A helical minibinder against ATP synthase subunit delta

The starting design is a minibinder of 67 residues that lays two helices against a helical surface of its target, ATP synthase subunit delta from a Deltaproteobacteria bacterium. All structures and changes in binding described here are computed, and none is measured.

Starting design: MSEKEEIKELKEEFDEFFDEALEKLVDLVDKTKDPEIKKKIRKLIDALFDLYLAFMKFVHEYLKKNQ

Target: MKNLILAKRYARALLTIGQEDKKYKKYGEELDVFVGFLKENPEVENAISNPRYPVENRQNVLKIIVEKLGLSNAVQRFLALVLEKKRMPYIASICECYHSLVDDLENISRAKIISAVPLEEKALSSITNALEKIVGRKIIAETETDSDIIGGVIAKVGDLVFDGSVKTQLLNIKENLKRGE

Predicted starting complex, target first:
């Protein structure tokens, strides 16, 4: 709870800097590269995050990593701050918060679309367009198949869930919105 | 209180100051509508990062030298 609030604060700070130089999308990609590198190298993750190691040694390891990955100066400074504040174990959460804030800035909602079989491109586009009209935001869809679903499609956008035939469900919602609610 | 203990106490106080200042500056950017004022606040946040890192570098070098 408290760590998530602090993670959001650091993510907002980086986003603010990235808005000024217009590189906030690039910074998000760099955070992904960094987090991915740590996941692929658990010994390195332990070396940088374990407080039993002297802070100077952890800082030196971080410097090597950011140089190896070719990260921008803004992200290098940000990661040094996260390390100094002892928040490196939460860097994945900070990265998730950062992407959520970028989505909000760009008026994007992410949808999970679950179907019994893979959706054709046309069906996916139709569902996405319908969701955009309902939500009022750009939709970036992530598809998933689940053979346990008996017919139809499930679409989840935030707390909203659309179950069953997408055409019928979206038509019913469209009719309700037209009636002045 | 020894000089070493004074530096450690200052580090803790500066840590709290940084957290509070960052929170307030980021909140202020979000509430500010004038783009020129936003830009200035963003530069203050950037300077706060540099100040914090410079201060902590000093603290670490001092404590290492005076083990």
């Amino acid at each position: 709870m408290k760590n998530l609030i602090l993670a959001k604060r650091y993510a907002r700070a980086l986003l603010t800097i990235g808005q000024e130089d217009k590189k906030y999308k690039k910074y998000g990609e760099e955070l992904d590269v960094f987090v991915g590198f740590l996941k692929e190298n658990p010994e390195v993750e332990n070396a940088i995050s374990n407080p039993r190691y002297p802070v100077e040694n952890r800082q030196n390891v971080l410097k090597i990593i950011v140089e190896k990955l070719g990260l921008s100066n803004a992200v290098q400074r940000f990661l040094a701050l996260v390390l100094e504040k002892k928040r490196m174990p939460y860097i994945a959460s900070i990265c998730e918060c950062y992407h959520s804030l970028v989505d909000d800035l760009e008026n994007i909602s992410r949808a999970k679309i679950i179907s019994a079989v893979p959706l054709e491109e046309k069906a996916l586009s139709s569902i996405t367009n319908a969701l955009e009209k309902i939500v009022g935001r750009k939709i970036i869809a992530e598809t998933e198949t689940d053979s346990d679903i008996i017919g139809g499609v499930i679409a989840k956008v935030g707390d909203l869930v659309f179950d069953g035939s997408v055409k019928t469900q979206l038509l019913n919602i469209k009719e309700n919105l037209k009636r002045g609610e | 209180m020894s000089e070493k203990e004074e530096i450690k106490e200052l580090k803790e106080e500066f840590d709290e100051f940084f957290d509070e200042a960052l929170e307030k500056l980021v909140d202020l950017v979000d509430k500010t509508k004038d783009p020129e004022i936003k830009k200035k606040i963003r530069k203050l946040i950037d300077a706060l990062f540099d100040l914090y890192l410079a201060f902590m570098k000093f603290v670490h070098e001092y404590l290492k030298k005076n083990q």

The binder's first helix runs past target Arg9, Arg12 and Lys85, meeting them with acidic side chains. Its second reaches from target Glu20 past Arg77 to Glu84 and Glu56. Between these charged sites, nonpolar binder residues cover target Ala13, Ile17 and Leu81. Each round mutates the current lead, initially the starting design, and mutations carry forward only when the prediction improves.

Round 1 makes D27Q/H60M. Binder Asp27 forms a salt bridge with target Arg12, while binder His60 rests against target Val55 and hydrogen-bonds to Glu84. The variant is predicted to be a worse binder than the current lead. Gln27 finds no lasting partner, and Met60 lies against target Glu56 instead. Either lost polar interaction could account for the decline.

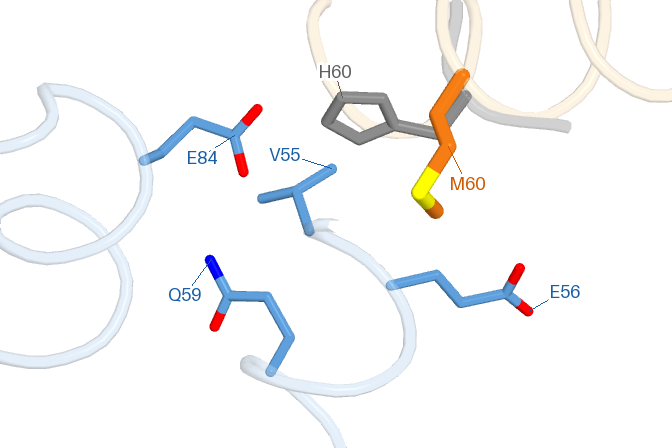
H60M, with the old side chain gray, the new one orange, and target Val55, Glu56, Gln59 and Glu84 blue. Dashes in these pictures mark polar contacts in a single prediction; the discussion ignores those that don't recur across predictions.

Round 2 introduces D19G/L22P in the first helix, where Asp19 pairs with target Lys85 and Leu22 touches target Arg9, Tyr10 and Ala13. Predicted affinity declines sharply. No reliable bound arrangement emerges. Glycine makes a backbone flexible and proline interrupts helical hydrogen bonding, so the helix itself may suffer.

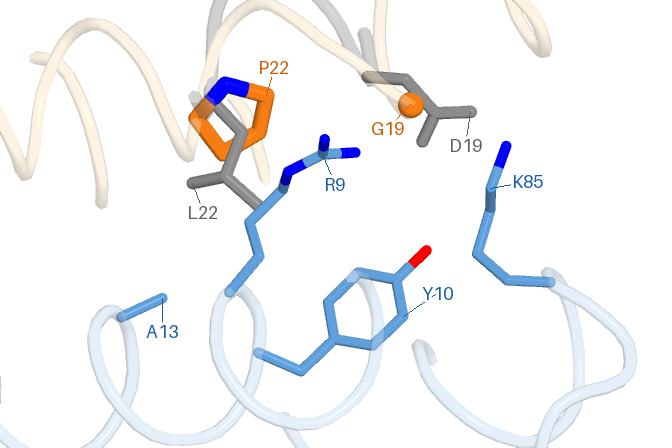
D19G/L22P laid onto the earlier design's pose, beside target Arg9, Tyr10, Ala13 and Lys85.

Round 3 tries F18M/M56L. Binder Phe18 lies against target Leu81 and Lys85, and binder Met56 against target Glu84. By the prediction, this variant may well bind far less tightly than the current lead. Its placement is uncertain. Both replacements remain hydrophobic, which suggests that shape matters at one or both sites.

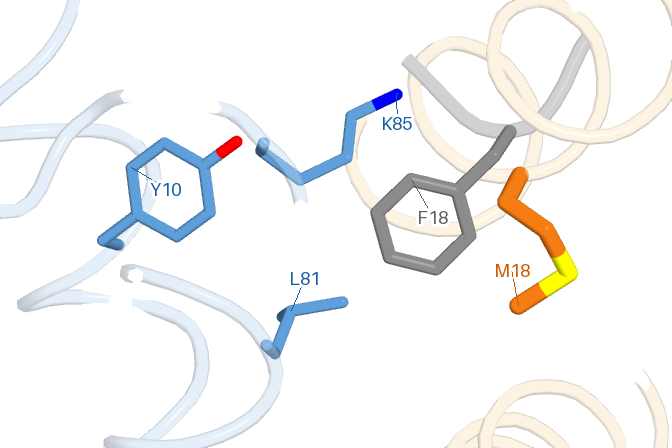
F18M near target Tyr10, Leu81 and Lys85.

In round 4, D30N/Y52D replaces an aspartate paired with target Arg12 and a tyrosine covering target Leu81, Glu84 and Lys85. Relative to the current lead, the pair seems to strongly disfavor modelled complex formation. The new contacts cannot be assigned, but exchanging a broad ring for a short acid near target Glu84 could both remove packing and add repulsion.

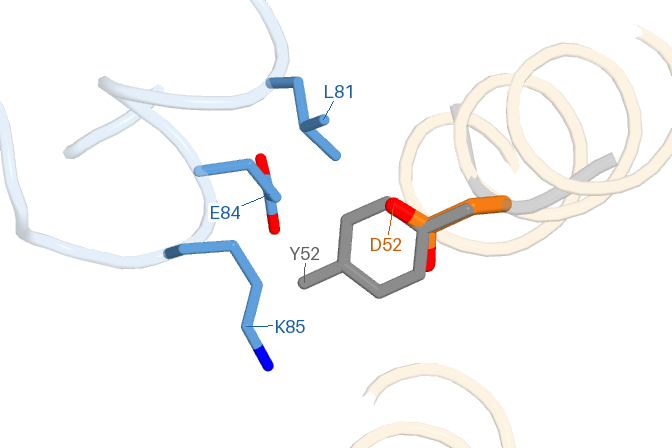
Y52D laid onto the earlier design's pose, beside target Leu81, Glu84 and Lys85.

Round 5 makes D50E/L53V. Binder Asp50 pairs with target Arg77, and binder Leu53 sits against target Arg77, Ala80 and Leu81. The computed result for binding is a large loss. Glu50 only grazes the arginine and Val53 keeps no consistent contact, while packing on target Tyr10 and Glu56 also disappears. Side-chain reach probably matters here, even with charge and hydrophobicity conserved.

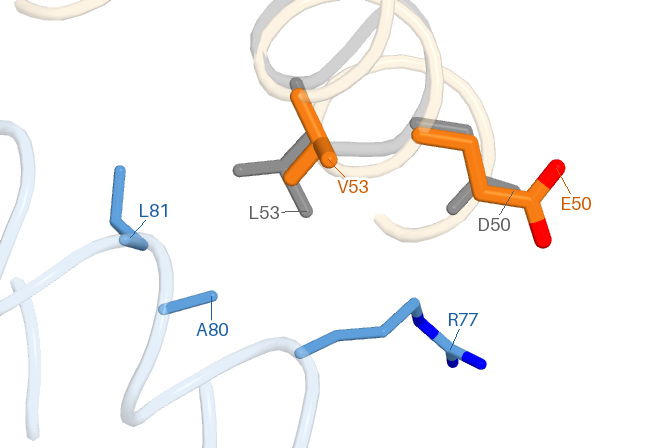
D50E/L53V with target Arg77, Ala80 and Leu81.

Round 6, D19E/D30E, lengthens the acids paired with target Lys85 and Arg12, respectively. The variant is predicted to be about on par with the current lead and is not kept. Both salt bridges persist, and Glu19 also reaches target Arg9 and Tyr10. Elsewhere, binder Ile45 gains packing, while binder Asp15 loses a hydrogen bond and Lys64 loses packing. The gains and losses may cancel.

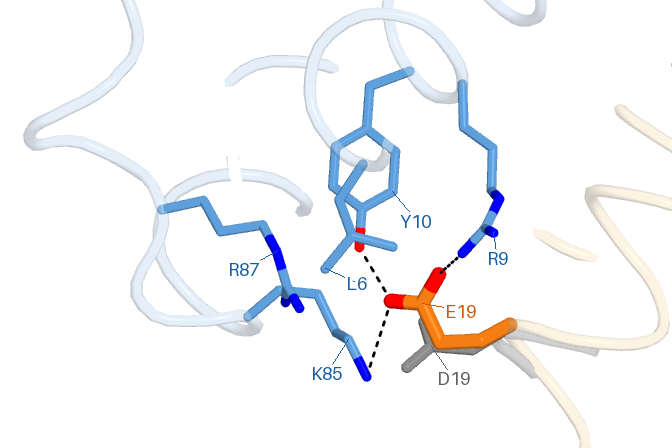
D19E among target Leu6, Arg9, Tyr10, Lys85 and Arg87.

Round 7 brings D27N/D46A, removing the charges that meet target Arg12 and Arg77, respectively. The variant is modelled as a worse binder than the current lead. Neither new residue holds a contact, and binder Lys64 stops resting against target Glu56. In this background, nothing appears to compensate for the missing salt bridges.

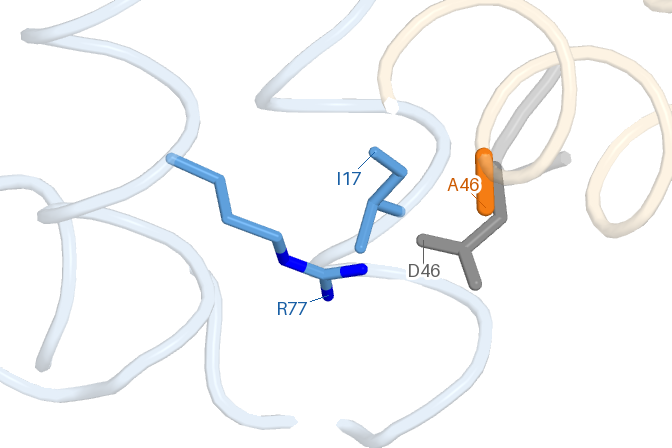
D46A beside target Ile17 and Arg77.

In round 8, F18Y/D27E adds a hydroxyl to the ring lying on target Leu81 and Lys85 and extends the acid paired with target Arg12. Computed affinity declines. Tyr18 keeps the ring's partners, but Glu27 hardly meets the arginine, and binder Leu22 leaves target Tyr10. The lost salt bridge may contribute, as may a cost of burying the hydroxyl.

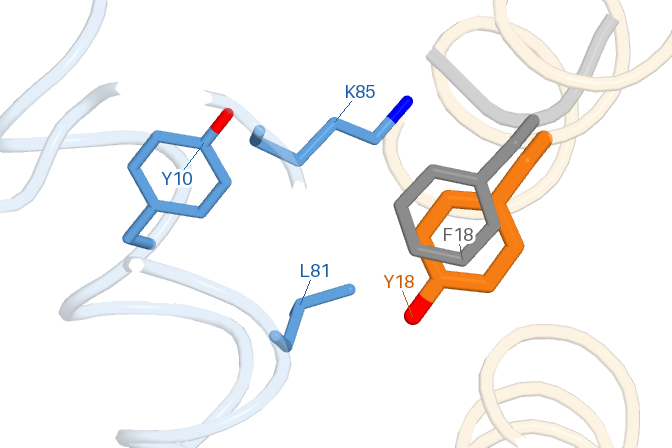
F18Y with target Tyr10, Leu81 and Lys85.

Round 9 tests R42Q/L53F. Binder Arg42 stretches across target Thr16, Gln19 and Glu20, and binder Leu53 meets target Arg77, Ala80 and Leu81. As modelled, the variant may well bind much less tightly than the current lead. It adopts no well-defined position. The ring could crowd the leucine's site, and glutamine could cover less surface than arginine.

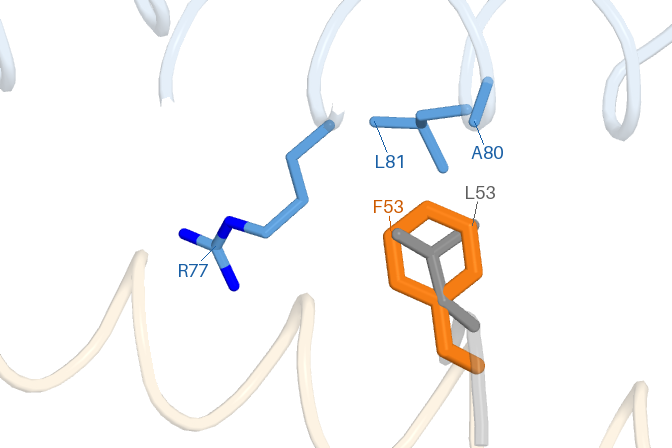
L53F beside target Arg77, Ala80 and Leu81.

Round 10 makes V26L/D30E. Binder Val26 touches target Arg12 and Ala13, and binder Asp30 pairs with the same arginine. In the prediction, the mutations seem to favor complex formation, and the variant becomes the current lead. Both new residues keep those partners. Binder Glu23 gains a salt bridge to target Arg12, although some packing on target Arg9 and Tyr10 is lost. Leucine and glutamate reach further and suit helices better than valine and aspartate, so either may help.

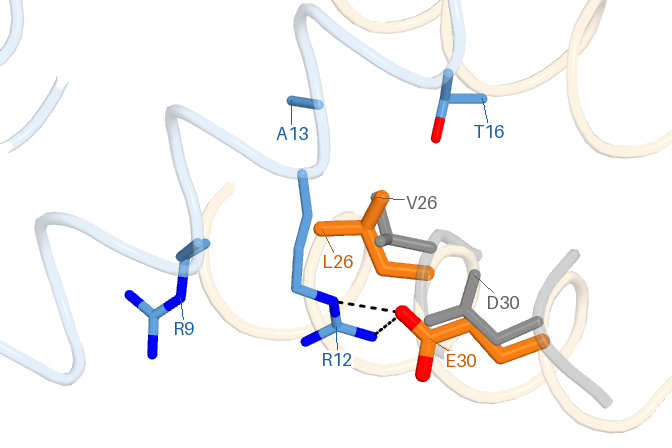
V26L/D30E with target Arg9, Arg12, Ala13 and Thr16.

Round 11 applies L26N/R42K to the leucine lying on target Arg12 and Ala13 and the arginine spanning target Thr16, Gln19 and Glu20. Predicted binding shows a loss relative to the current lead. Asn26 hydrogen-bonds to the backbone of target Arg9 but leaves Ala13, and Lys42 misses target Gln19. New hydrogen bonds may not repay lost packing, since polar groups must shed water to form them.

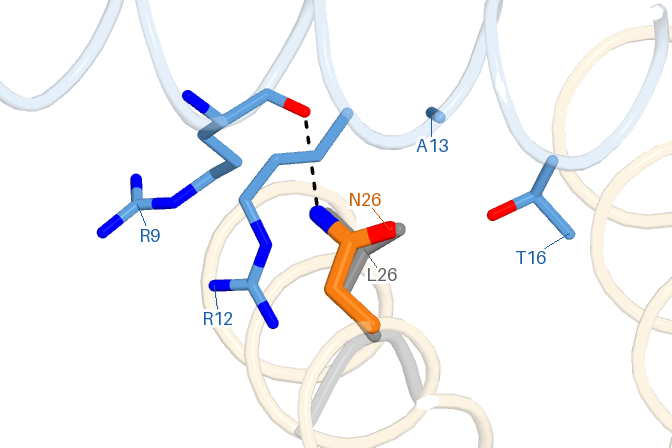
L26N near target Arg9, Arg12, Ala13 and Thr16.

Round 12, R42I/L53Q, changes the same binder arginine along with Leu53, which now rests on target Arg77 and Ala80. The prediction is a likely poorer binder than the current lead. Ile42 retains target Thr16 and Glu20 but not Gln19, and Gln53 trades packing for a hydrogen bond to the backbone of target Arg77. Binder Phe49 also leaves target Ile17. Looser packing along the second helix plausibly outweighs contacts gained along the first.

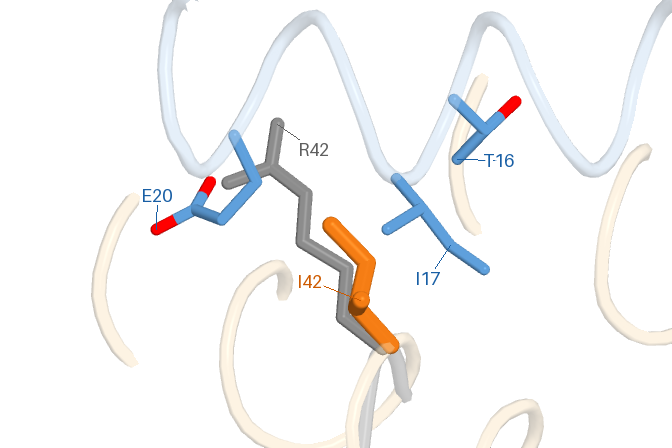
R42I with target Thr16, Ile17 and Glu20, the old binder laid onto the new pose.

Round 13 introduces F18A/M56I, replacing the ring against target Leu81 and Lys85 and the methionine against target Glu84. The variant is predicted to be a far worse binder than the current lead. Ala18 makes no lasting contact, whereas Ile56 still touches target Glu84, which gains a salt bridge from binder Lys11. The missing ring is a plausible cause, though its effect is not isolated.

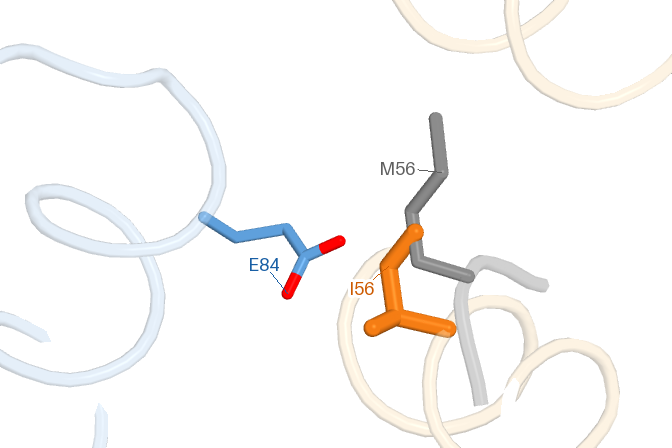
M56I beside target Glu84.

Round 14 tries L26Y/H60L. Binder Leu26 covers target Arg12 and Ala13, while binder His60 meets target Val55 and hydrogen-bonds to Glu84. Expected affinity falls steeply. The complex is too uncertain for contacts to be read. Tyrosine may be too bulky where leucine fits, and a leucine side chain cannot reproduce histidine's hydrogen bond.

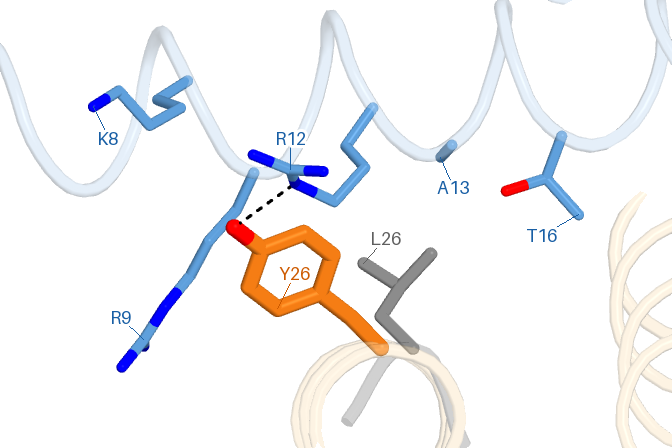
L26Y among target Lys8, Arg9, Arg12, Ala13 and Thr16.

In round 15, R42N/I45S alters the arginine across target Thr16, Gln19 and Glu20 and an isoleucine that only brushes target Thr16. The computation suggests that the variant may well bind far less tightly than the current lead. No dependable binding geometry results. Short polar residues a turn apart could reduce packing and weaken the second helix.

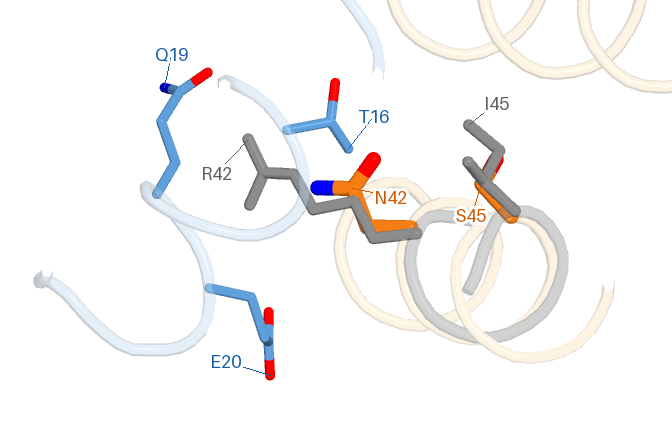
R42N/I45S near target Thr16, Gln19 and Glu20.

Round 16 makes D46Y/H60Y, replacing an acid paired with target Arg77 and the histidine against target Val55 and Glu84. The pair seems to heavily disfavor predicted complex formation. Tyr46 rests on target Ile17, and Tyr60 touches and hydrogen-bonds to target Glu56. These contacts apparently substitute poorly for the original polar pairings, or the larger rings fit badly.

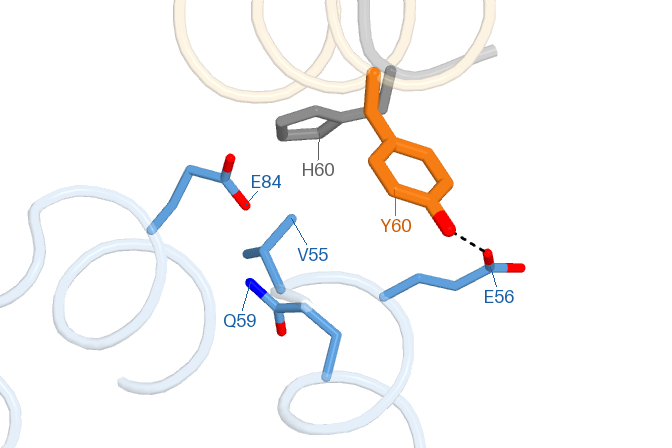
H60Y with target Val55, Glu56, Gln59 and Glu84.

Round 17 tests K39S/F49I. Binder Lys39 lies against target Glu20, and binder Phe49 against target Ala13, Ile17 and Leu81. The computed result for binding is a gain, and this variant becomes the current lead. Ser39 hydrogen-bonds to target Glu20, against which binder Lys43 now also settles. Ile49 keeps only target Leu81, and binder Asp15 and Leu22 lose some contact. A better arrangement around the glutamate may help, but the contacts do not fully explain the gain.

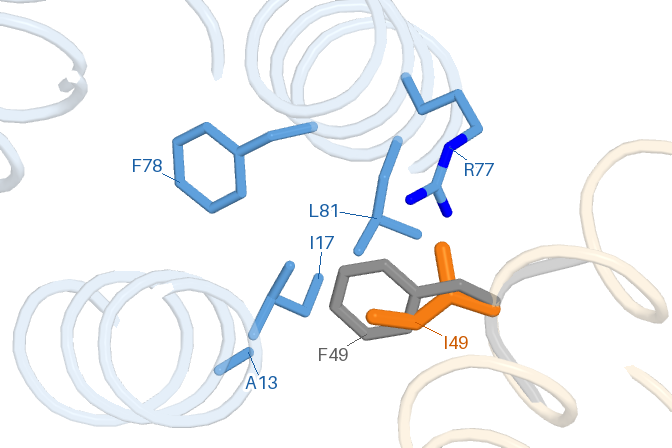
F49I among target Ala13, Ile17, Arg77, Phe78 and Leu81.

Round 18 repeats D27N/D46A on this new background, where the aspartates still pair with target Arg12 and Arg77. The prediction puts it roughly on par with the current lead, and it is not kept. Asn27 now hydrogen-bonds to target Arg12, although binder Leu26 loses its backbone hydrogen bond there, and Ala46 just skims target Ile17. Binder Glu23 and Glu30 both engage that arginine in the current lead, which may explain why the pair costs less than in round 7.

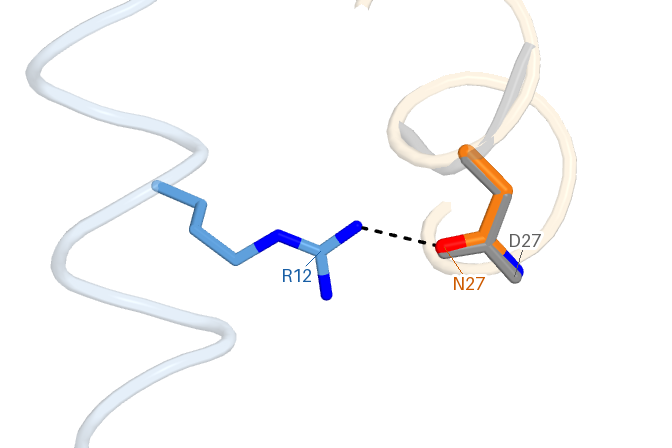
D27N beside target Arg12.

The best design overall comes from round 17 and carries V26L/D30E/K39S/F49I. It is predicted to bind far better than the starting design, with a confidently modelled interface.

Final design: MSEKEEIKELKEEFDEFFDEALEKLLDLVEKTKDPEIKSKIRKLIDALIDLYLAFMKFVHEYLKKNQ

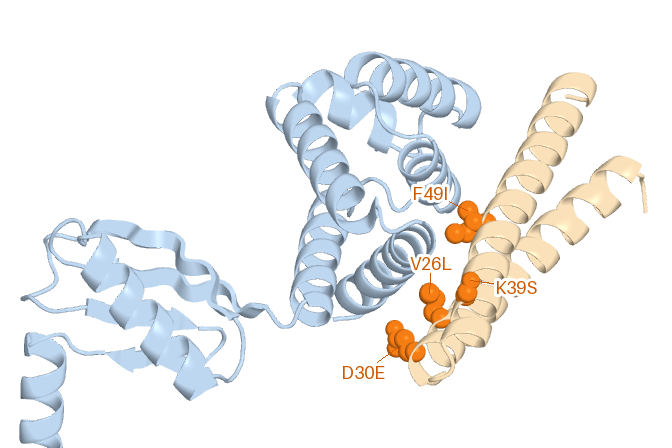
The final complex, with the target pale blue, the binder pale orange and the side chains that differ from the start as orange spheres.

Against this target, the predictions favor closely fitted nonpolar side chains bordered by acids. Binder Phe18 and Tyr52 place rings over target Leu81 and Lys85, while medium-sized aliphatic residues suit binder positions 26, 49 and 53. Binder acids at 15 and 19 meet target Lys85, those at 23, 27 and 30 meet target Arg12, and those at 46 and 50 meet target Arg77, although the charges at 27 and 46 appear dispensable in the final design. The target's acidic sites take polar or basic partners: binder Ser39, Arg42 and Lys43 around target Glu20, and binder His60 at target Glu84.

The predictions disfavor variants that put glycine and proline into the first helix, remove the ring at binder position 18 or 52, replace binder Arg42, Leu53 or His60, or place a small polar or bulky aromatic residue at 26. Because the mutations come in pairs, these preferences for single positions remain inferences. Together they suggest that a side chain's fit among its neighbors matters more than simply adding contacts.